# A minibinder at the helical face of an ANTAR domain-containing protein

A glycine sits partway along one helix of the target, an ANTAR domain-containing protein. With no side chain, it leaves a low spot between an isoleucine and a methionine, and the first helix of a 67-residue minibinder lay across that spot.

Target sequence: MERASHDSGDAADRLRELQKEVEQLKEAVTSHAVVDQAIGMVVALGRITPEQGWTVLKEVSQHTNTKLRHVAELVLAWGGGTGEMPEEIRAELEKALGRCGPTQIPGTPQE

Starting binder: SLLPPLLYGVALFLIRRLGPSSPEEADRIIDEAVEIVIERAGVEDEETIRELRENGEELKRAVRRAQ

Folding the sequences together gives this model.
């Protein structure tokens, strides 16, 4: 039974319940949902392709020496409003997104 | 395939950012998330598009249950 029948249904509780429902759907469809879901958030944030989103997360992982799954968990927590992104991760995310944008080739090859 | 979890990530991000105040607003956000995935993932196969839209309808039901 959902808690909607009482005055205990504040926004934080409802968001937590939504994430539980989404997690159940993800488990029914795929076992790799954490990284793929984080790719979706980066796609929405940066207006980029899923392949670019994968590259962004991989580069953040490499540059911060943080496991890819953990980067994905941080992105998910931040995007879902349940956690703050560490500054080092956020800074690298912004840099990696910039390399995918119109200015990623400013006359000197990036690579 | 990675498309259903990709859709869920896009939709969750948009729902959190936009803060829909009604189930109808949440439904529209989920429809937009489906279109974003189709466009950005370059989905052209009709069967794949249909399945993705069905996943969107499942997500709408999950969102309504959480509200």

Nothing was measured in a laboratory: every structure and every outcome here was a computed prediction.

That glycine is target Gly40, and binder Leu6 and Val10 rested against it. Farther along the binder's first helix, Phe13 met a hydrophobic patch that included target Trp78. The second helix contributed Arg40 and Ala41, while the third helix and its tail lay near target Leu18 and Glu21. Each candidate was made from the running best and compared with it.

## The binder's tail and the target helix around Leu18

Computed against the starting design, R65Y was negative for binding. Arg65, in the binder's tail, had formed a salt bridge with target Glu21. Tyrosine can donate a hydrogen bond but has no positive charge to pair with a carboxylate, so losing the bridge is a plausible cause. The candidate could not be placed reliably on the target, which left its new contacts unknown.

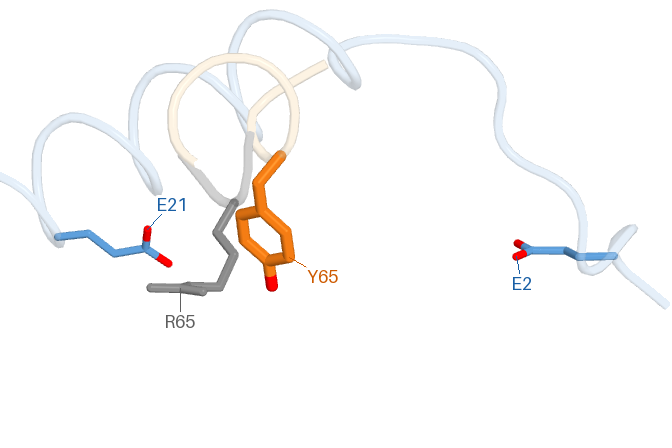
R65Y is shown with the old side chain in gray, the new one in orange, and target Glu2 and Glu21 in blue. Dashes in these pictures mark polar contacts in a single prediction; the text counts only contacts that most of the models share.

For L12Y, the predicted consequence for complex formation was a large loss. Leu12, on the binder's first helix, had rested against target Leu18 and Val22, a match of aliphatic side chains. Tyrosine is longer and more rigid, and ends in a polar hydroxyl. It may have been too bulky for that space, although no trustworthy arrangement emerged to confirm this.

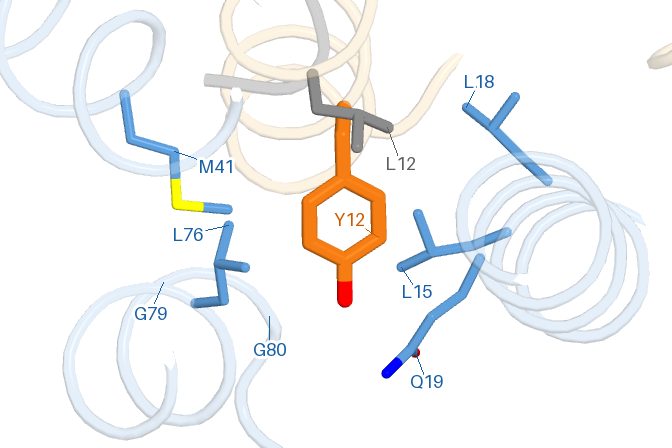
L12Y is shown among target residues including Leu15, Leu18, Gln19 and Met41.

The A66W candidate was predicted to be a far worse binder than the running best. Ala66 in the binder's tail had lain against target Glu17 and Leu18. A methyl group can fit where two chains approach closely, whereas an indole needs much more room. Crowding is a reasonable inference, but the modelled complex was too uncertain to show it. The starting design remained the running best.

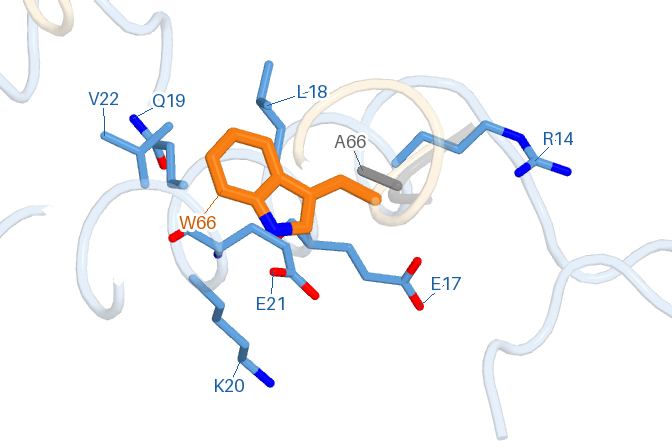
A66W is laid onto the earlier design's pose, near target Glu17, Leu18 and Glu21.

## The hydrophobic patch at target Trp78

Introducing F13L gave an improvement in predicted binding. On the binder's first helix, Phe13 had contacted target Met41, Ala44, Leu45 and Trp78, and the smaller leucine kept all of these partners. One turn away, binder Arg16 gained a hydrogen bond to the backbone of target Trp78 and a contact with Gly79.

Leucine may have satisfied the patch while letting the neighbouring part of the helix settle more comfortably. A hydrophobic site does not always need the larger side chain. F13L was carried forward.

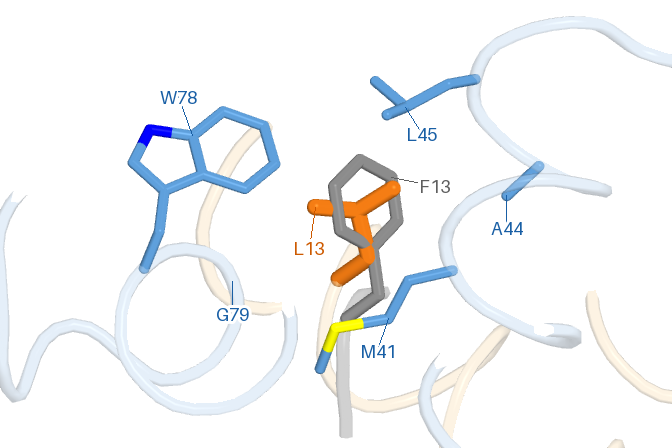
F13L is shown with target Met41, Ala44, Leu45, Trp78 and Gly79.

## The target surface from Asp36 to Pro50

Carrying L2Y, the binder was expected to attach to the target far more firmly. Leu2, at the beginning of the binder's first helix, had only grazed target Asp36. Tyrosine brushed both Asp36 and Pro50, while binder Arg16 lost its contact with target Gly80. Aromatic rings often sit well against proline, but such light contacts do not explain so large a gain. The running best became F13L+L2Y.

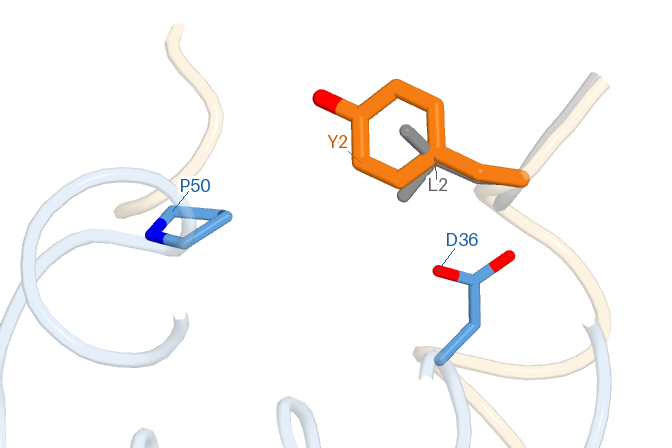
L2Y is shown beside target Asp36 and Pro50.

Set against that running best, L6Q was computed to be strongly negative for binding. Binder Leu6 had covered target Ile39, Gly40 and Pro50. Glutamine hydrogen-bonded to target Asp36 and lay against Asp36 and Ile39, giving up Gly40 and Pro50. The binder moved, gaining contacts from Val10 to target Ala44 and from Arg16 to target Gly80, while its Arg40 stopped packing against target Arg47. The new hydrogen bond apparently could not repay the lost nonpolar fit.

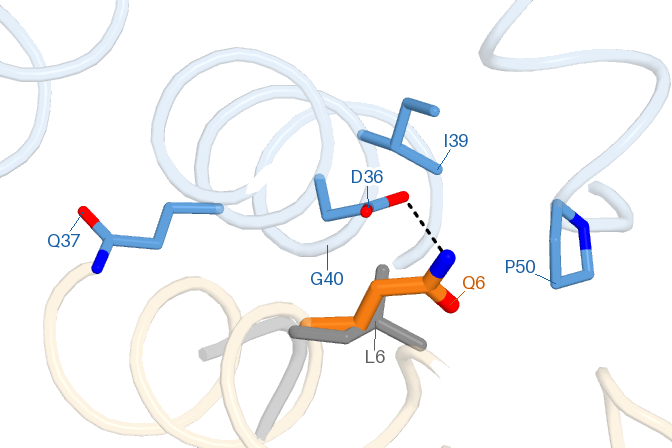
L6Q is shown with target Asp36, Ile39, Gly40 and Pro50, with the old binder laid onto the new pose.

The modelled effect of L14F on complex formation was a loss. Leucine and phenylalanine at this first-helix position both touched target Ala44, so the ring found no additional partner. Elsewhere, binder Val10 reached target Ala44, binder Ala66 reached target Leu18, and binder Arg65 regained the salt bridge to target Glu21 seen in the starting design. However, binder Leu6 lost target Ile39, and binder Arg16 lost target Gly81. This mixed exchange offered no clear reason for the result, and the edit was dropped.

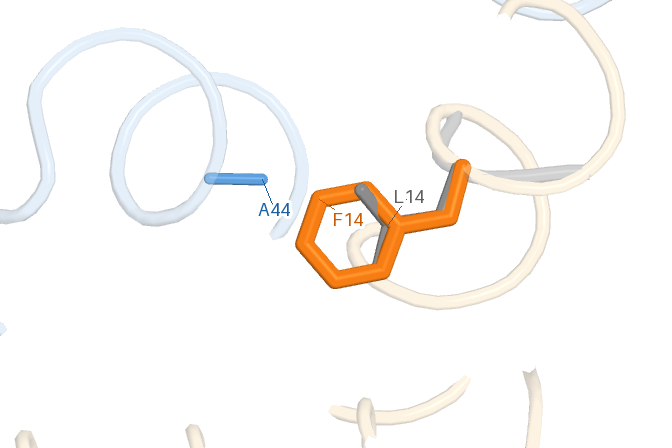
L14F is shown beside target Ala44, with the old binder superimposed on the new pose.

Toward this target, the R40K candidate was predicted to be about as good a binder as the running best. Arg40, on the binder's second helix, had lain along target Val43, Arg47 and Ile48 and hydrogen-bonded to the backbone of Arg47. Lysine did the same, probably because it also offers a long carbon chain ending in a hydrogen-bond donor.

The binder shifted, bringing its Val63 to target Leu18 and its Ala66 to target Glu17 and Leu18, while its Arg16 left target Gly81. With no clear predicted advantage, Arg40 stayed.

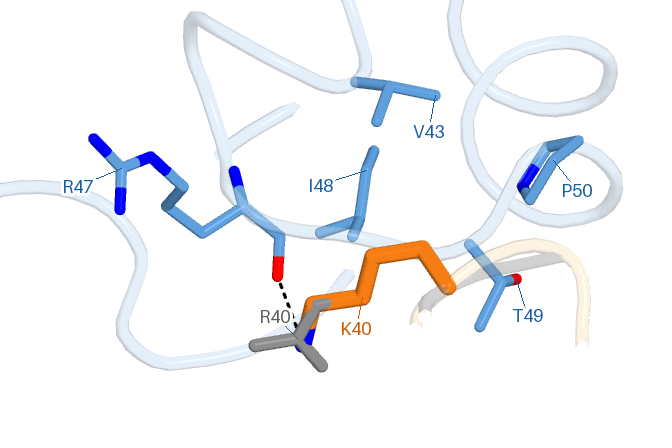
R40K is shown with target Val43, Arg47 and Ile48, with the old binder laid onto the new pose.

## The early turns of the binder's first helix

Introducing P5W brought a steep decline in predicted binding. Binder Pro5 had sat against target Ala33 and Asp36. Tryptophan kept Asp36 but exchanged Ala33 for Ile39, and the binder changed position. Proline is compact and well tolerated in a helix's first turn, and the much larger indole may have prevented this end from seating as before.

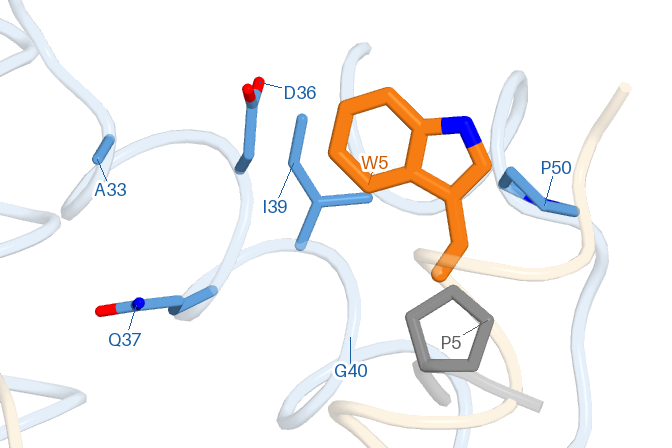
P5W is shown among target residues including Ala33, Asp36 and Ile39.

With L6Y, the binder was expected to hold the target far less firmly. Tyrosine kept leucine's contacts with target Ile39 and Pro50, but touched Asp36 in place of Gly40. In the altered pose, binder Val10 gained target Ala44 and binder Arg16 gained target Gly80, while binder Leu13 lost Ala44. Like glutamine, tyrosine no longer rested on Gly40, suggesting that extra size could not substitute for leucine's shape.

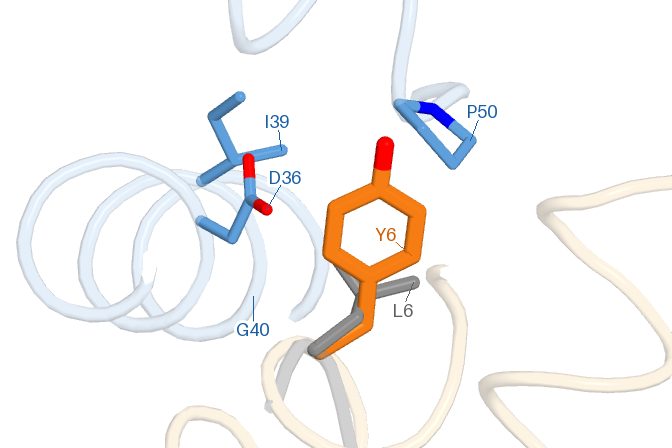
L6Y is shown with target Asp36, Ile39, Gly40 and Pro50, with the old binder aligned to the new pose.

In the computed comparison with the running best, Y8R was strongly negative for binding. Binder Tyr8 had contacted target Val22 and Leu25 in the starting design, but in the running best it only skimmed Gln37. The arginine candidate had no dependable placement. Trading an aromatic ring for a flexible, charged chain is a substantial change, yet the slight contact it replaced does not account for the size of the loss.

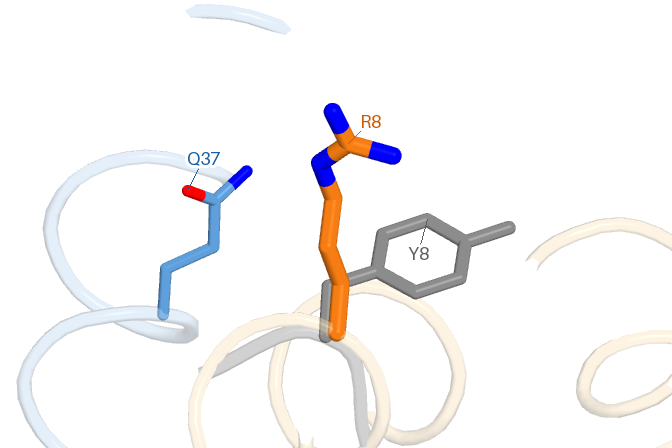
Y8R is laid onto the earlier design's pose beside target Gln37.

For L6A, the predicted result was a large loss in complex formation. Where leucine had fitted against target Ile39, Gly40 and Pro50, alanine made only glancing contact with Asp36, Gln37 and Gly40. The binder moved, and its Tyr2, Val10 and Arg16 gained contacts with target Asp36, Ala44 and Gly80, respectively, while its Leu13 lost target Trp78. Alanine is nonpolar and favors helices, so the likely shortcoming was its reach.

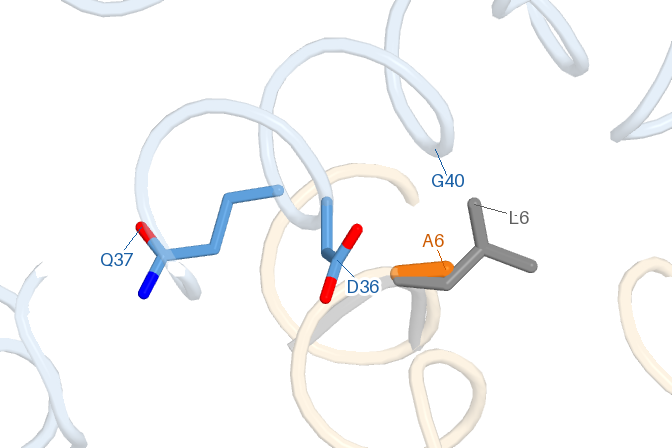
L6A is shown with target Asp36, Gln37 and Gly40, with the old binder laid onto the new pose.

## Along the first helix, between target Gly81 and Gly40

The R16L candidate was modelled as a far worse binder than the running best. Arg16, near the end of the binder's first helix, had touched target Gly81. Leucine touched Gly80 instead, the pose changed, and binder Leu12 gained target Met41. Target Gly79, Gly80 and Gly81 present mostly backbone, with polar groups to which a leucine side chain cannot hydrogen-bond. That mismatch may have contributed.

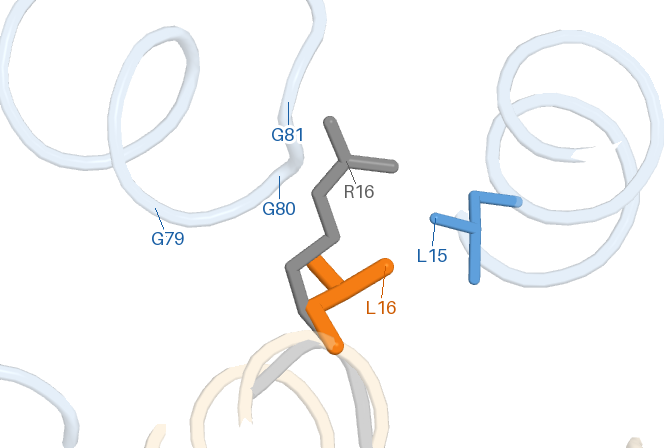
R16L is shown with target Leu15, Gly79, Gly80 and Gly81, with the old binder superimposed on the new pose.

Introducing L6N produced a sharp decline in computed binding. The candidate could not be positioned with confidence, so what replaced leucine's contacts with target Ile39, Gly40 and Pro50 was unknown. Asparagine resembles leucine in branching and rough size, but its amide is costly to bury without hydrogen-bond partners. Together with glutamine, it suggested that nonpolar character mattered here alongside shape.

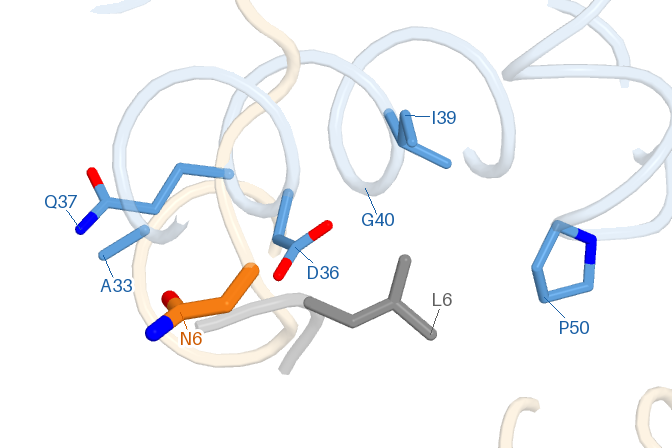
L6N is laid onto the earlier design's pose near target Asp36, Ile39, Gly40 and Pro50.

Bearing L6P, the binder was predicted to attach far less firmly. Again, no reliable arrangement emerged. Proline lacks the reach that let leucine span target Ile39, Gly40 and Pro50. It also restricts the backbone, and placing it directly after binder Pro5 may have altered the beginning of the helix.

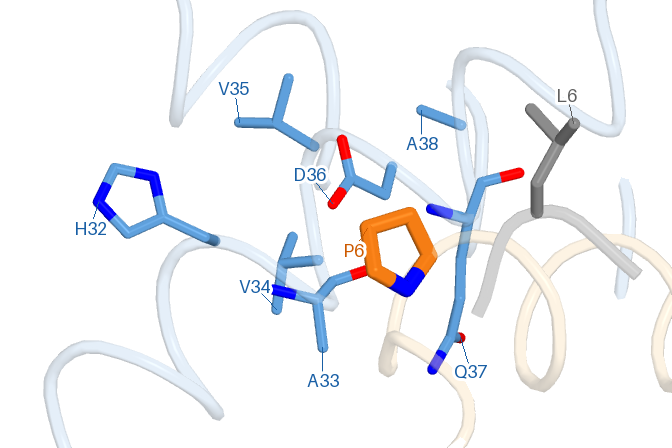
L6P is laid onto the earlier design's pose beside the target stretch from His32 to Ala38.

Computed against the running best, L14I was strongly negative for binding. Binder Leu14 had touched target Ala44, and the isoleucine candidate's placement was too uncertain to yield contacts. The two side chains contain the same atoms, but isoleucine branches next to the backbone, which suits a helix less well. Since phenylalanine also fared worse, leucine's particular shape may have mattered, possibly for packing within the binder. The running best was still F13L+L2Y.

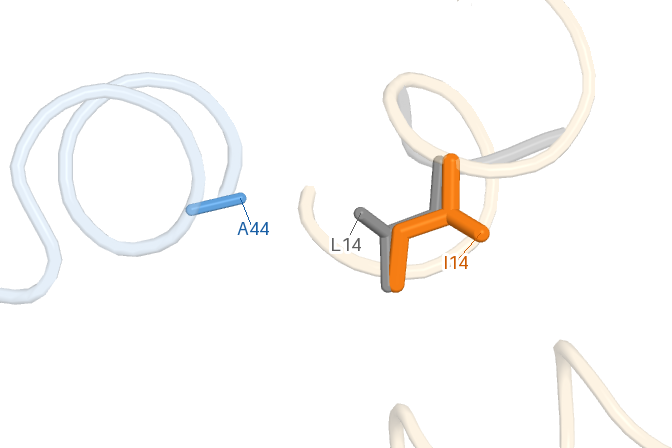
L14I is laid onto the earlier design's pose next to target Ala44.

The predicted consequence of R16N for complex formation was a gain. Where arginine had touched target Gly81, asparagine lay against Gly79 and Gly80 and hydrogen-bonded to the backbone of Gly79. The binder shifted, with its Leu12 gaining target Met41 and Gly80 and its Leu13 gaining target Gly79.

A short amide plausibly allowed a close approach while satisfying exposed backbone. Leucine, of similar size, had also brought binder Leu12 to Met41 but fared far worse, which points toward the polar group as the useful difference. R16N was kept.

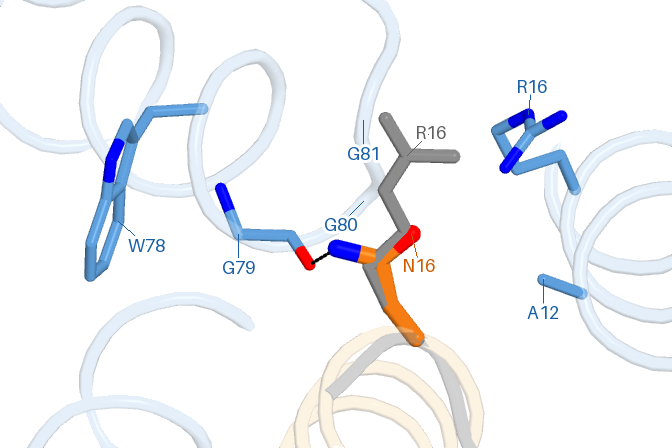
R16N is shown with target Trp78, Gly79, Gly80 and Gly81, with the old binder laid onto the new pose.

## The whole interface

The best design overall was L2Y+F13L+R16N. Its predicted binding was far better than that of the starting design, and its interface was modelled with confidence.

Final binder: SYLPPLLYGVALLLINRLGPSSPEEADRIIDEAVEIVIERAGVEDEETIRELRENGEELKRAVRRAQ

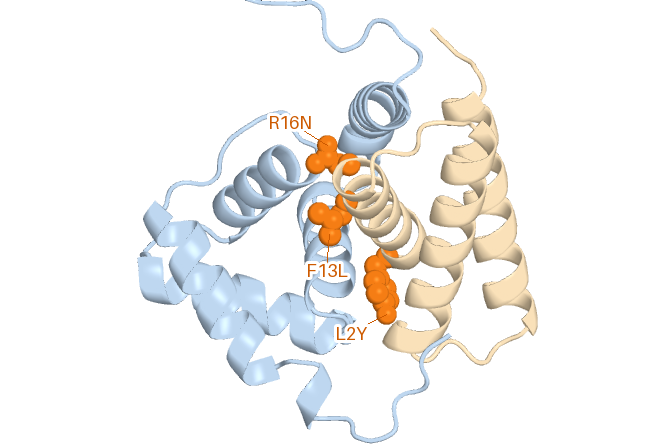
The final complex is shown with the target in pale blue, the binder in pale orange, and the side chains of L2Y+F13L+R16N as orange spheres.

The predictions favor a binder whose first helix carries most of the interface through closely fitted nonpolar side chains. Leucine is preferred at binder position 6, over target Ile39, Gly40 and Pro50, and at position 13, against target Met41, Ala44, Leu45 and Trp78. Binder Pro5, Val10 and Leu12 extend that surface. Tyrosine suits position 2, beside target Pro50, and position 8, which in the final complex met target Leu18, Gln19 and Gln37.

Where the target offers backbone, the predictions favor side chains that can hydrogen-bond to it: a short asparagine at binder position 16 for target Gly79, and either arginine or lysine at position 40 for target Arg47.

They argue against large aromatics at binder positions 5, 12 and 66, and against polar, small, aromatic or proline replacements for Leu6. They also disfavor leucine at position 16, arginine at position 8, tyrosine in place of Arg65, and exchanging Leu14 for phenylalanine or even its close relative isoleucine.